# Editing a nanobody against an N-acetyltransferase domain

The site on this N-acetyltransferase domain-containing protein mixes aromatic and methionine side chains with acidic and polar ones. A binder must cover the greasy surface without stranding polar groups away from water. All structures and changes in binding described here were computed, not measured.

Target: MLNKIVPYEENYHDNLIDIWYKAVCHTHTFLTDEDIEFYHQMLQNGALNEVEIWLELNENKEPTGFIGLDGAKIEMLFVDPKYHGRGIGSRLIKHAEKLKGSNLQVDVNEQNDGAYTFYKRFGFVQIGRSELDSSGRPFPLLHLVIKS

Starting nanobody: DVQLVESGGGLVNPGGSLRLSCAASGRTSSTSLSGWFRQAPGKEREFVVAILRKGGTYDAVSLEGRFTISRDNAKNTVYLQINSLRPEDTAVYYCASARNLFGIYEPMRAFGLYWGQGTLVTVSS

Predicted structure:
């Protein structure tokens, strides 16, 4: 009863952007402040509507983390840093696996060792690598797929 | 791959307006962010405006709202409406797109995985 994963509704919009901001500032040190502000503005202007979102609520009905999906591809996975270590990220991925099946995919920046380690522990394996990121910049992406 | 082709540039008087078009072809369903950049003579390329696949927009604050982006998904075309044109708007305008919203470095300067060849806008002085 205490931890419930629910579909996104517009009333969670600001809470999820706040979670994203805290998480990115905590973990994505390769992004500049200007990068973070650009993404922050895109999120405020409707980027959450570009993906299928599921979020976990605590006992007070407050969001603690969320996952954004485009089909079987994980486009976003963010957990409020103050709730780290409670299995929220794993539960969100498990929920996505239940919804989308065994072809769940995610791309991670090669420089983001923490995210790579997390997905590897969950059971993702690398199936590819791109030299350039989705912007065409020299920040390689690792392409991961879940093994089932 | 996605190919982008800009059109609609030309010579215009100060105070006038232009609409630029960016036609996309190829695997266009894989792009989630499209936008316009410009490069004036002797300057670095700068961000103008961006639009999400589902319609959210963001524009550079320094452009004072004179630049409006829109899209027609049926035609795979993104438009840039430029109003109240000034001589300092003279530049080559580039259409750009990106496959994915997140993890992009320096999006204000070069977020495009795909780029068009550019279209010249000249505002007479």
């Amino acid at each position: 009863m205490l931890n419930k994963i629910v579909p996104y509704e517009e009333n969670y919009h600001d809470n999820l952007i706040d979670i994203w901001y805290k998480a990115v500032c905590h973990t994505h040190t390769f992004l500049t402040d200007e990068d973070i502000e650009f993404y922050h503005q895109m999120l405020q202007n409707g980027a959450l509507n570009e993906v299928e979102i599921w979020l976990e609520l605590n006992e007070n009905k407050e969001p603690t983390g969320f996952i954004g999906l485009d089909g079987a591809k994980i486009e976003m996975l963010f957990v409020d840093p103050k709730y780290h270590g409670r299995g929220i990220g794993s539960r969100l991925i498990k929920h996505a696996e239940k919804l989308k099946g065994s072809n769940l995919q995610v791309d991670v920046n090669e420089q983001n060792d923490g995210a790579y380690t997390f997905y590897k522990r969950f059971g993702f394996v690398q199936i590819g690598r791109s030299e350039l990121d989705s912007s065409g910049r020299p920040f390689p992406l690792l392409h991961l797929v879940i093994k089932s | 791959d996605v190919q982008l082709v800009e059109s609609g540039g030309g010579l215009v008087n100060p105070g006038g307006s232009l609409r630029l078009s960016c036609a996309a072809s190829g695997r266009t369903s894989s792009t989630s962010l499209s936008g316009w950049f410009r490069q004036a003579p002797g300057k670095e390329r700068e961000f103008v405006v961006a639009i999400l696949r589902k319609g959210g927009t963001y524009d550079a604050v320094s452009l004072e709202g004179r630049f409006t982006i829109s899209r027609d998904n049926a035609k795979n075309t993104v438009y840039l409406q430029i109003n109240s044109l000034r001589p300092e708007d003279t530049a080559v305008y580039y259409c750009a797109s990106a496959r994915n919203l997140f993890g992009i470095y320096e999006p204000m300067r070069a977020f495009g995985l795909y780029w068009g060849q550019g279209t010249l806008v000249t505002v007479s002085s």

Numbering is sequential along each chain rather than following an antibody scheme. Every edit was made in the binder, on the current lead.

## Leu33→Phe, Phe102→Tyr, Ile104→Ala and Leu113→Asp

These edits gave a far weaker predicted binder than the starting design, with no reliable pose. In CDR1, Leu33 had touched target Phe38. In CDR3, Phe102 had met target Tyr39, Leu43 and Met76, Ile104 target Tyr39 and Ser135, and Leu113 target Ser134. Disturbed nonpolar packing was a plausible cause, but no edit could be singled out.

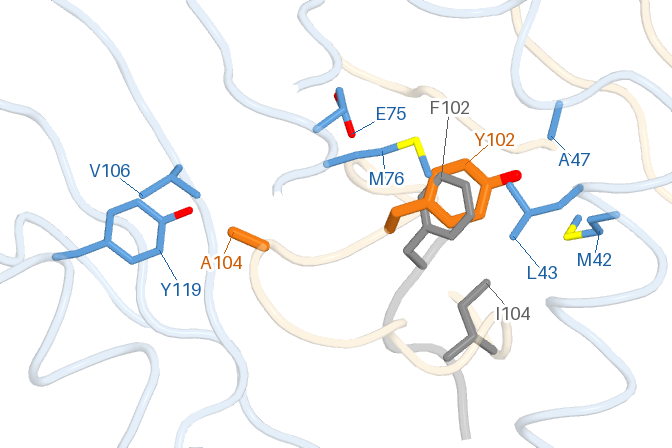
Phe102→Tyr and Ile104→Ala near target Met42, Leu43 and Met76, with old side chains gray, new ones orange and target residues blue. Each close-up shows one of several predicted models, with close polar atoms joined by dashes; the text counts only contacts that most of the models share.

## Tyr58→Phe

Tyr58→Phe, in CDR2, greatly strengthened predicted binding and became the current lead. The ring kept target Phe38, Gln41 and Met42 and added Asn45. The pose shifted, bringing binder Phe102 onto target Met42 but breaking the backbone hydrogen bond from binder Thr57 to target Asn45. Removing the hydroxyl may have let the ring settle better on this largely nonpolar helical patch.

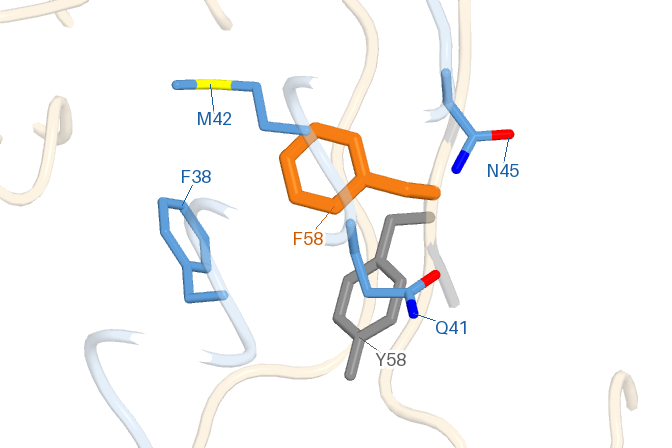
Tyr58→Phe beside target Phe38, Gln41, Met42 and Asn45.

## Leu33→Val, Gly56→Tyr and Arg109→Tyr

This combination presumably made the binder far inferior to the current lead. The shorter Val33 lost leucine's contact with target Met42. Tyr56 reached target Gly46 and Asn49, and Tyr109 met target Asn109 and Phe139, where their predecessors had only grazed the surface. The added contacts came with a shifted pose and no net benefit.

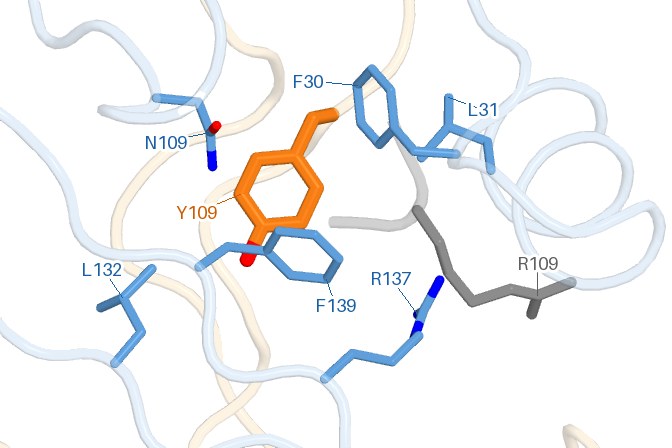
Arg109→Tyr near target Asn109, Arg137 and Phe139, with the old binder laid onto the new pose.

## Leu52→Phe, Phe58→Trp and Arg109→Ser

The binder carrying these edits was predicted to be much weaker. Phe52 retained leucine's target partners and added Asn45, Trp58 lost target Gln41, and Ser109 made no lasting contact. The pose moved, perhaps because two enlarged CDR2 side chains crowded the same helix.

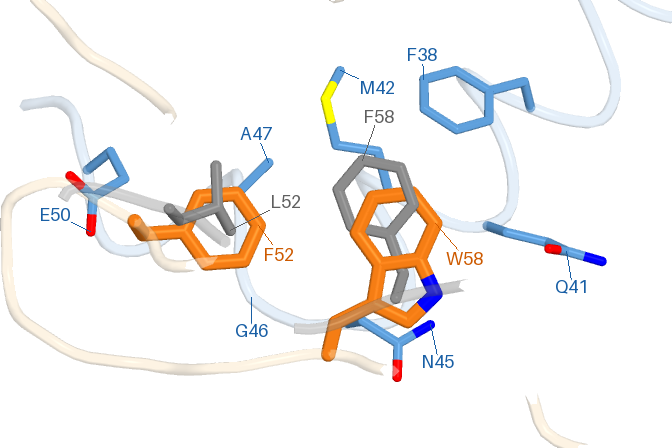
Leu52→Phe and Phe58→Trp near target Phe38, Met42, Asn45 and Glu50.

## Gly112→Phe

Gly112→Phe left predicted binding essentially unchanged and was not retained. Glycine had skimmed target Ser134 and Ser135, whereas the ring lay against Phe38. As the pose shifted, binder Ile104 replaced Phe102 on target Tyr39, so gains and losses may have cancelled.

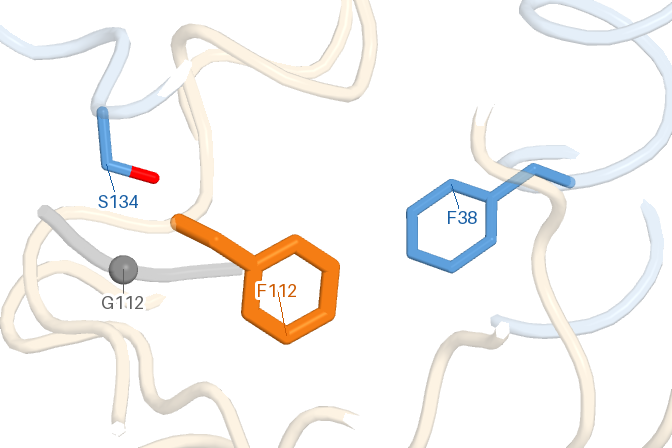
Gly112→Phe with target Phe38 and Ser134.

## Gly56→Ala, Gly103→Pro and Glu106→Ser

For binding, this set was expected to be inferior to the current lead. Ala56 remained peripheral, Pro103 gained packing and a backbone hydrogen bond with target Tyr39, and Ser106 lost glutamate's contact with target Asn109. Replacing two flexible glycines may have constrained the loops unfavorably.

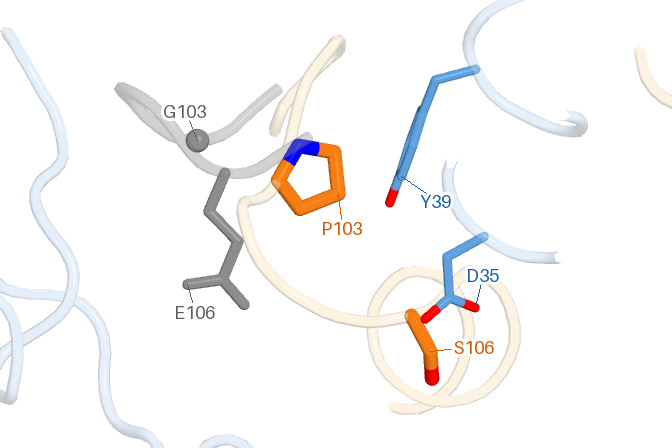
Glu106→Ser and Gly103→Pro near target Asp35 and Tyr39, with the old binder laid onto the new pose.

## Asn100→Ser

Asn100→Ser gave a comparable predicted binder and was set aside. Hydrogen bonds to target Lys73 and Asp107 gave way to one with Glu75, suggesting that either small polar residue could find a partner here.

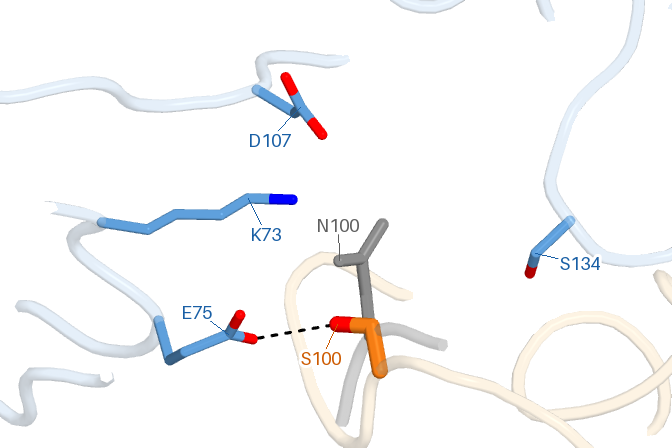
Asn100→Ser among target Lys73, Glu75 and Asp107.

## Phe102→Ser, Ile104→Leu, Tyr105→Ser and Arg109→Asp

Together, these edits strengthened modelled binding and became the current lead. Ser102 surrendered phenylalanine's packing, but in the shifted pose Leu104 took over target Tyr39, Leu43 and Met76, added Phe78, and hydrogen-bonded through its backbone to Trp20. Ser105 also met target Phe78. Asp109 formed a salt bridge with target Arg137, replacing a marginal like-charge encounter. Both repacking and charge pairing could have helped, but their contributions were not separated.

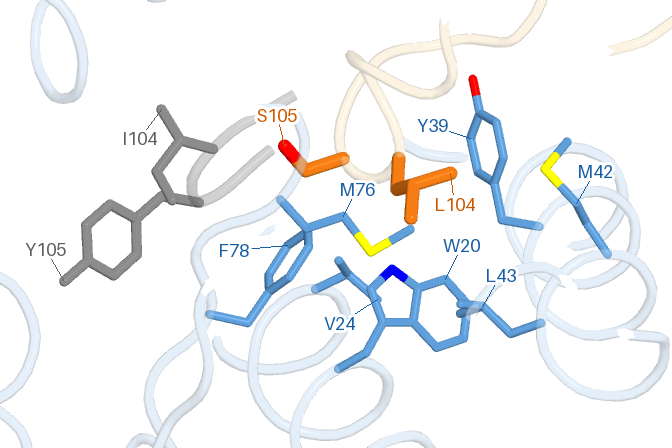
Ile104→Leu and Tyr105→Ser near target Trp20, Tyr39, Met76 and Phe78, with the old binder laid onto the new pose.

## Ala98→Glu

Ala98→Glu presumably left the binder far inferior to the current lead. Alanine had made no steady contact, while glutamate hydrogen-bonded to target Ser134 and Ser135. However, the pose shifted, and binder Leu101 and Gly103 lost backbone hydrogen bonds to target Glu75 and Tyr39, respectively. A long, charged side chain at the base of CDR3 probably displaced the loop.

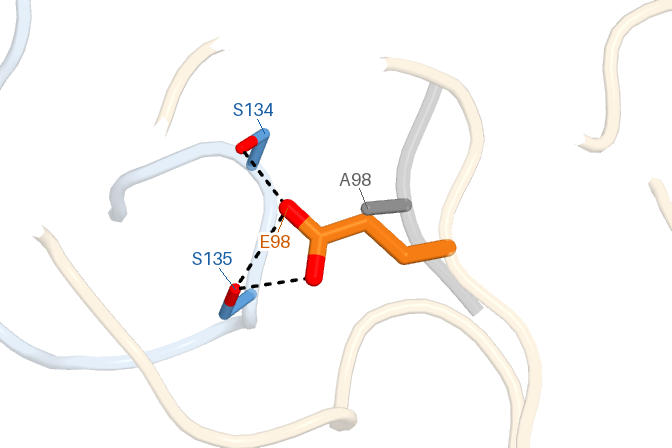
Ala98→Glu beside target Ser134 and Ser135.

## Pro107→Val

With Pro107→Val, the binder was computed to be far weaker. Proline had rested on target Phe30 and Leu31, whereas valine only brushed His28 and Asn112. Binder Gly103 and Leu104 also lost backbone hydrogen bonds, suggesting that proline's rigid ring had organized the loop.

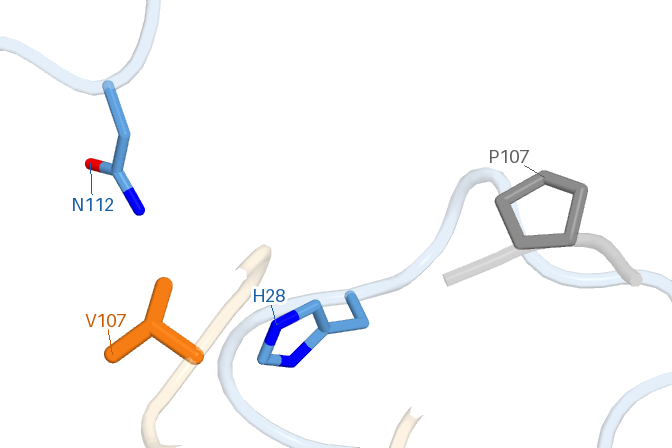
Pro107→Val near target His28 and Asn112, with the old binder laid onto the new pose.

## Asp59→Asn

Asp59→Asn scarcely altered predicted binding and was not kept. Both side chains merely grazed target Gln41, although binder Val61 gained contacts with target Glu37 and Gln41. Charge at this edge of CDR2 seemed to matter little.

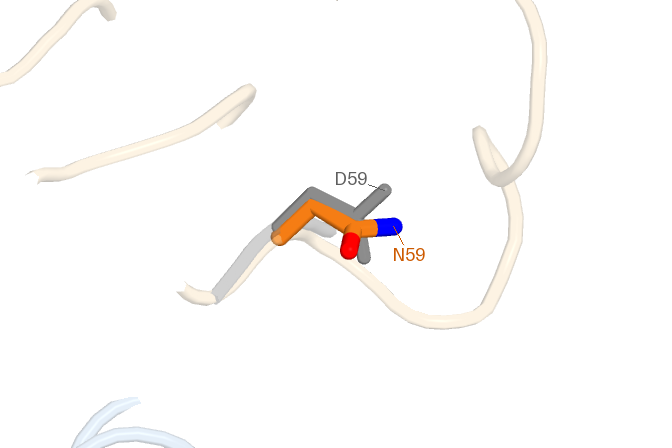
Asp59→Asn, with no target residue close enough to be drawn.

## Arg53→Phe, Phe58→Leu, Leu101→Trp and Leu104→Ile

These edits were expected to make the binder far inferior, and no dependable pose emerged. They removed the salt bridge from Arg53 to target Glu50 and the ring at position 58, and reshaped both leucines contacting target Met76. Any of these changes could have been responsible.

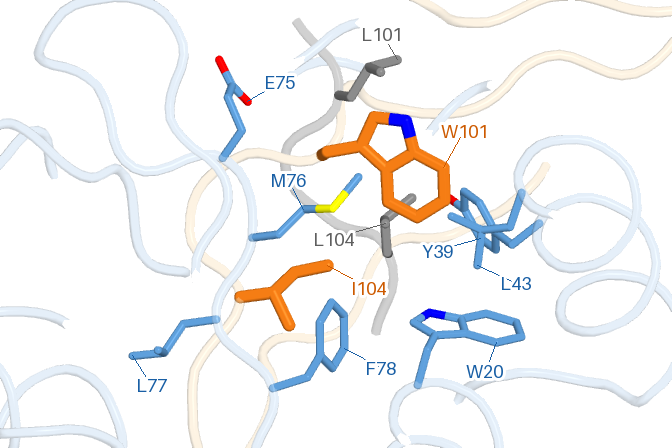
Leu101→Trp and Leu104→Ile near target Trp20, Tyr39, Met76 and Phe78.

## Glu106→Thr, Gly112→Phe and Leu113→Asp

This variant was a stronger predicted binder and became the current lead. Thr106 kept the backbone hydrogen bond to target Tyr39 and traded glutamate's bond to target Asn112 for another to Tyr39 and packing on Phe139. Phe112 reached target Phe38, while position 113 still made no steady contact. Phe112 alone had been neutral in an earlier lead, so threonine was a plausible but unproven contributor.

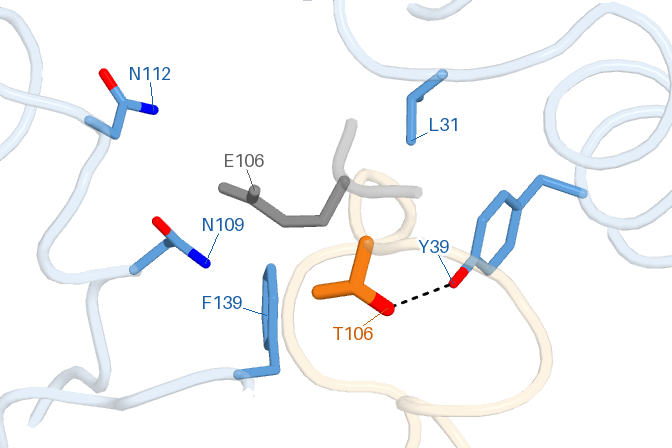
Glu106→Thr near target Tyr39, Asn112 and Phe139.

## Phe58→His, Leu101→Arg and Thr106→Val

These edits sharply weakened predicted binding. His58 lost target Asn45, and Arg101 kept its backbone bond to target Glu75 but lost packing on Glu50 and Met76. Val106, lacking a hydroxyl, lost the side-chain bond to target Tyr39 as well as contact with Phe139. The losses may have accumulated.

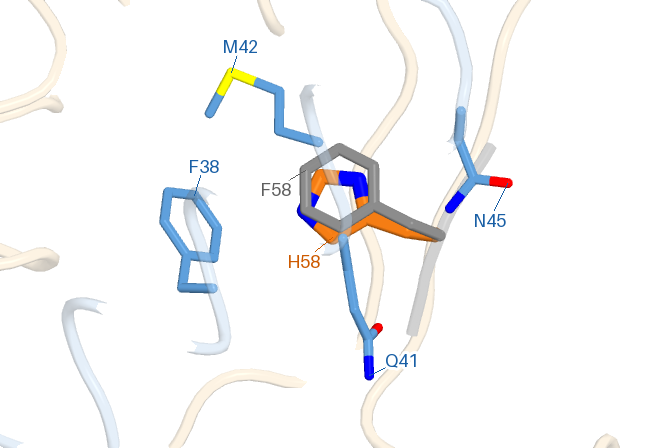
Phe58→His beside target Phe38, Gln41, Met42 and Asn45.

## Leu33→Arg, Leu52→His and Phe112→His

This set presumably made the binder far inferior to the current lead, leaving no credible pose. Leu33 had lightly touched target Phe38 and Met42, Leu52 had covered target Met42, Gly46, Ala47 and Glu50, and Phe112 had met target Phe38. The more polar replacements probably suited this surface poorly.

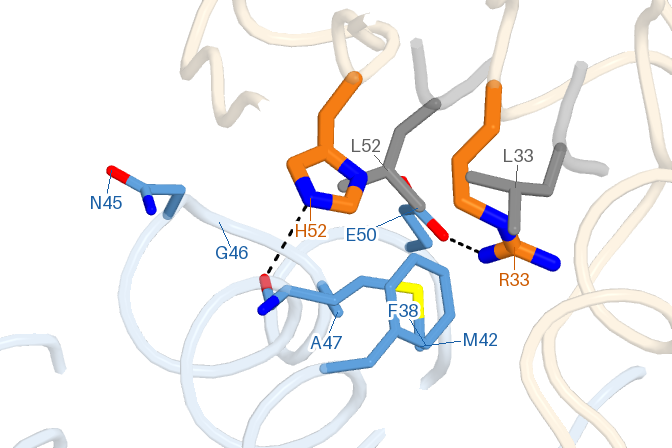
Leu52→His and Leu33→Arg near target Phe38, Met42, Ala47 and Glu50.

## What this target wants from a binder

The best design carried Tyr58→Phe, Phe102→Ser, Ile104→Leu, Tyr105→Ser, Glu106→Thr, Arg109→Asp, Gly112→Phe and Leu113→Asp. It was predicted to bind far better than the starting design, with a confidently modelled interface.

Best design: DVQLVESGGGLVNPGGSLRLSCAASGRTSSTSLSGWFRQAPGKEREFVVAILRKGGTFDAVSLEGRFTISRDNAKNTVYLQINSLRPEDTAVYYCASARNLSGLSTPMDAFFDYWGQGTLVTVSS

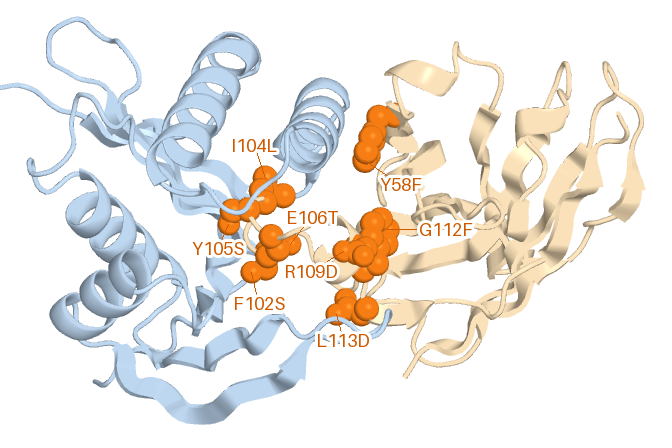
The final complex, with the target pale blue, the binder pale orange and side chains differing from the start as orange spheres.

The predictions favored nonpolar cover for target Phe38 and Met42, supplied by binder Phe47, Leu52, Phe58, Phe111 and Phe112. Phenylalanine over tyrosine at binder position 58 was the clearest single gain. In CDR3, the favored arrangement placed Leu101 and Leu104 against target Met76, with backbone hydrogen bonds to target Glu75, Trp20 and Tyr39. It also included a small hydroxyl-bearing residue at binder position 106 and proline at 107, both beside target Phe139.

The predictions argued against replacing that proline with valine or placing glutamate at binder position 98. Bulkier or more polar residues at binder positions 52, 58 and 101 also fared poorly, although those losses came from combined edits, apart from the comparison of tyrosine with phenylalanine. New contacts were no guarantee of better predicted binding, particularly when they cost CDR3 its backbone hydrogen bonds.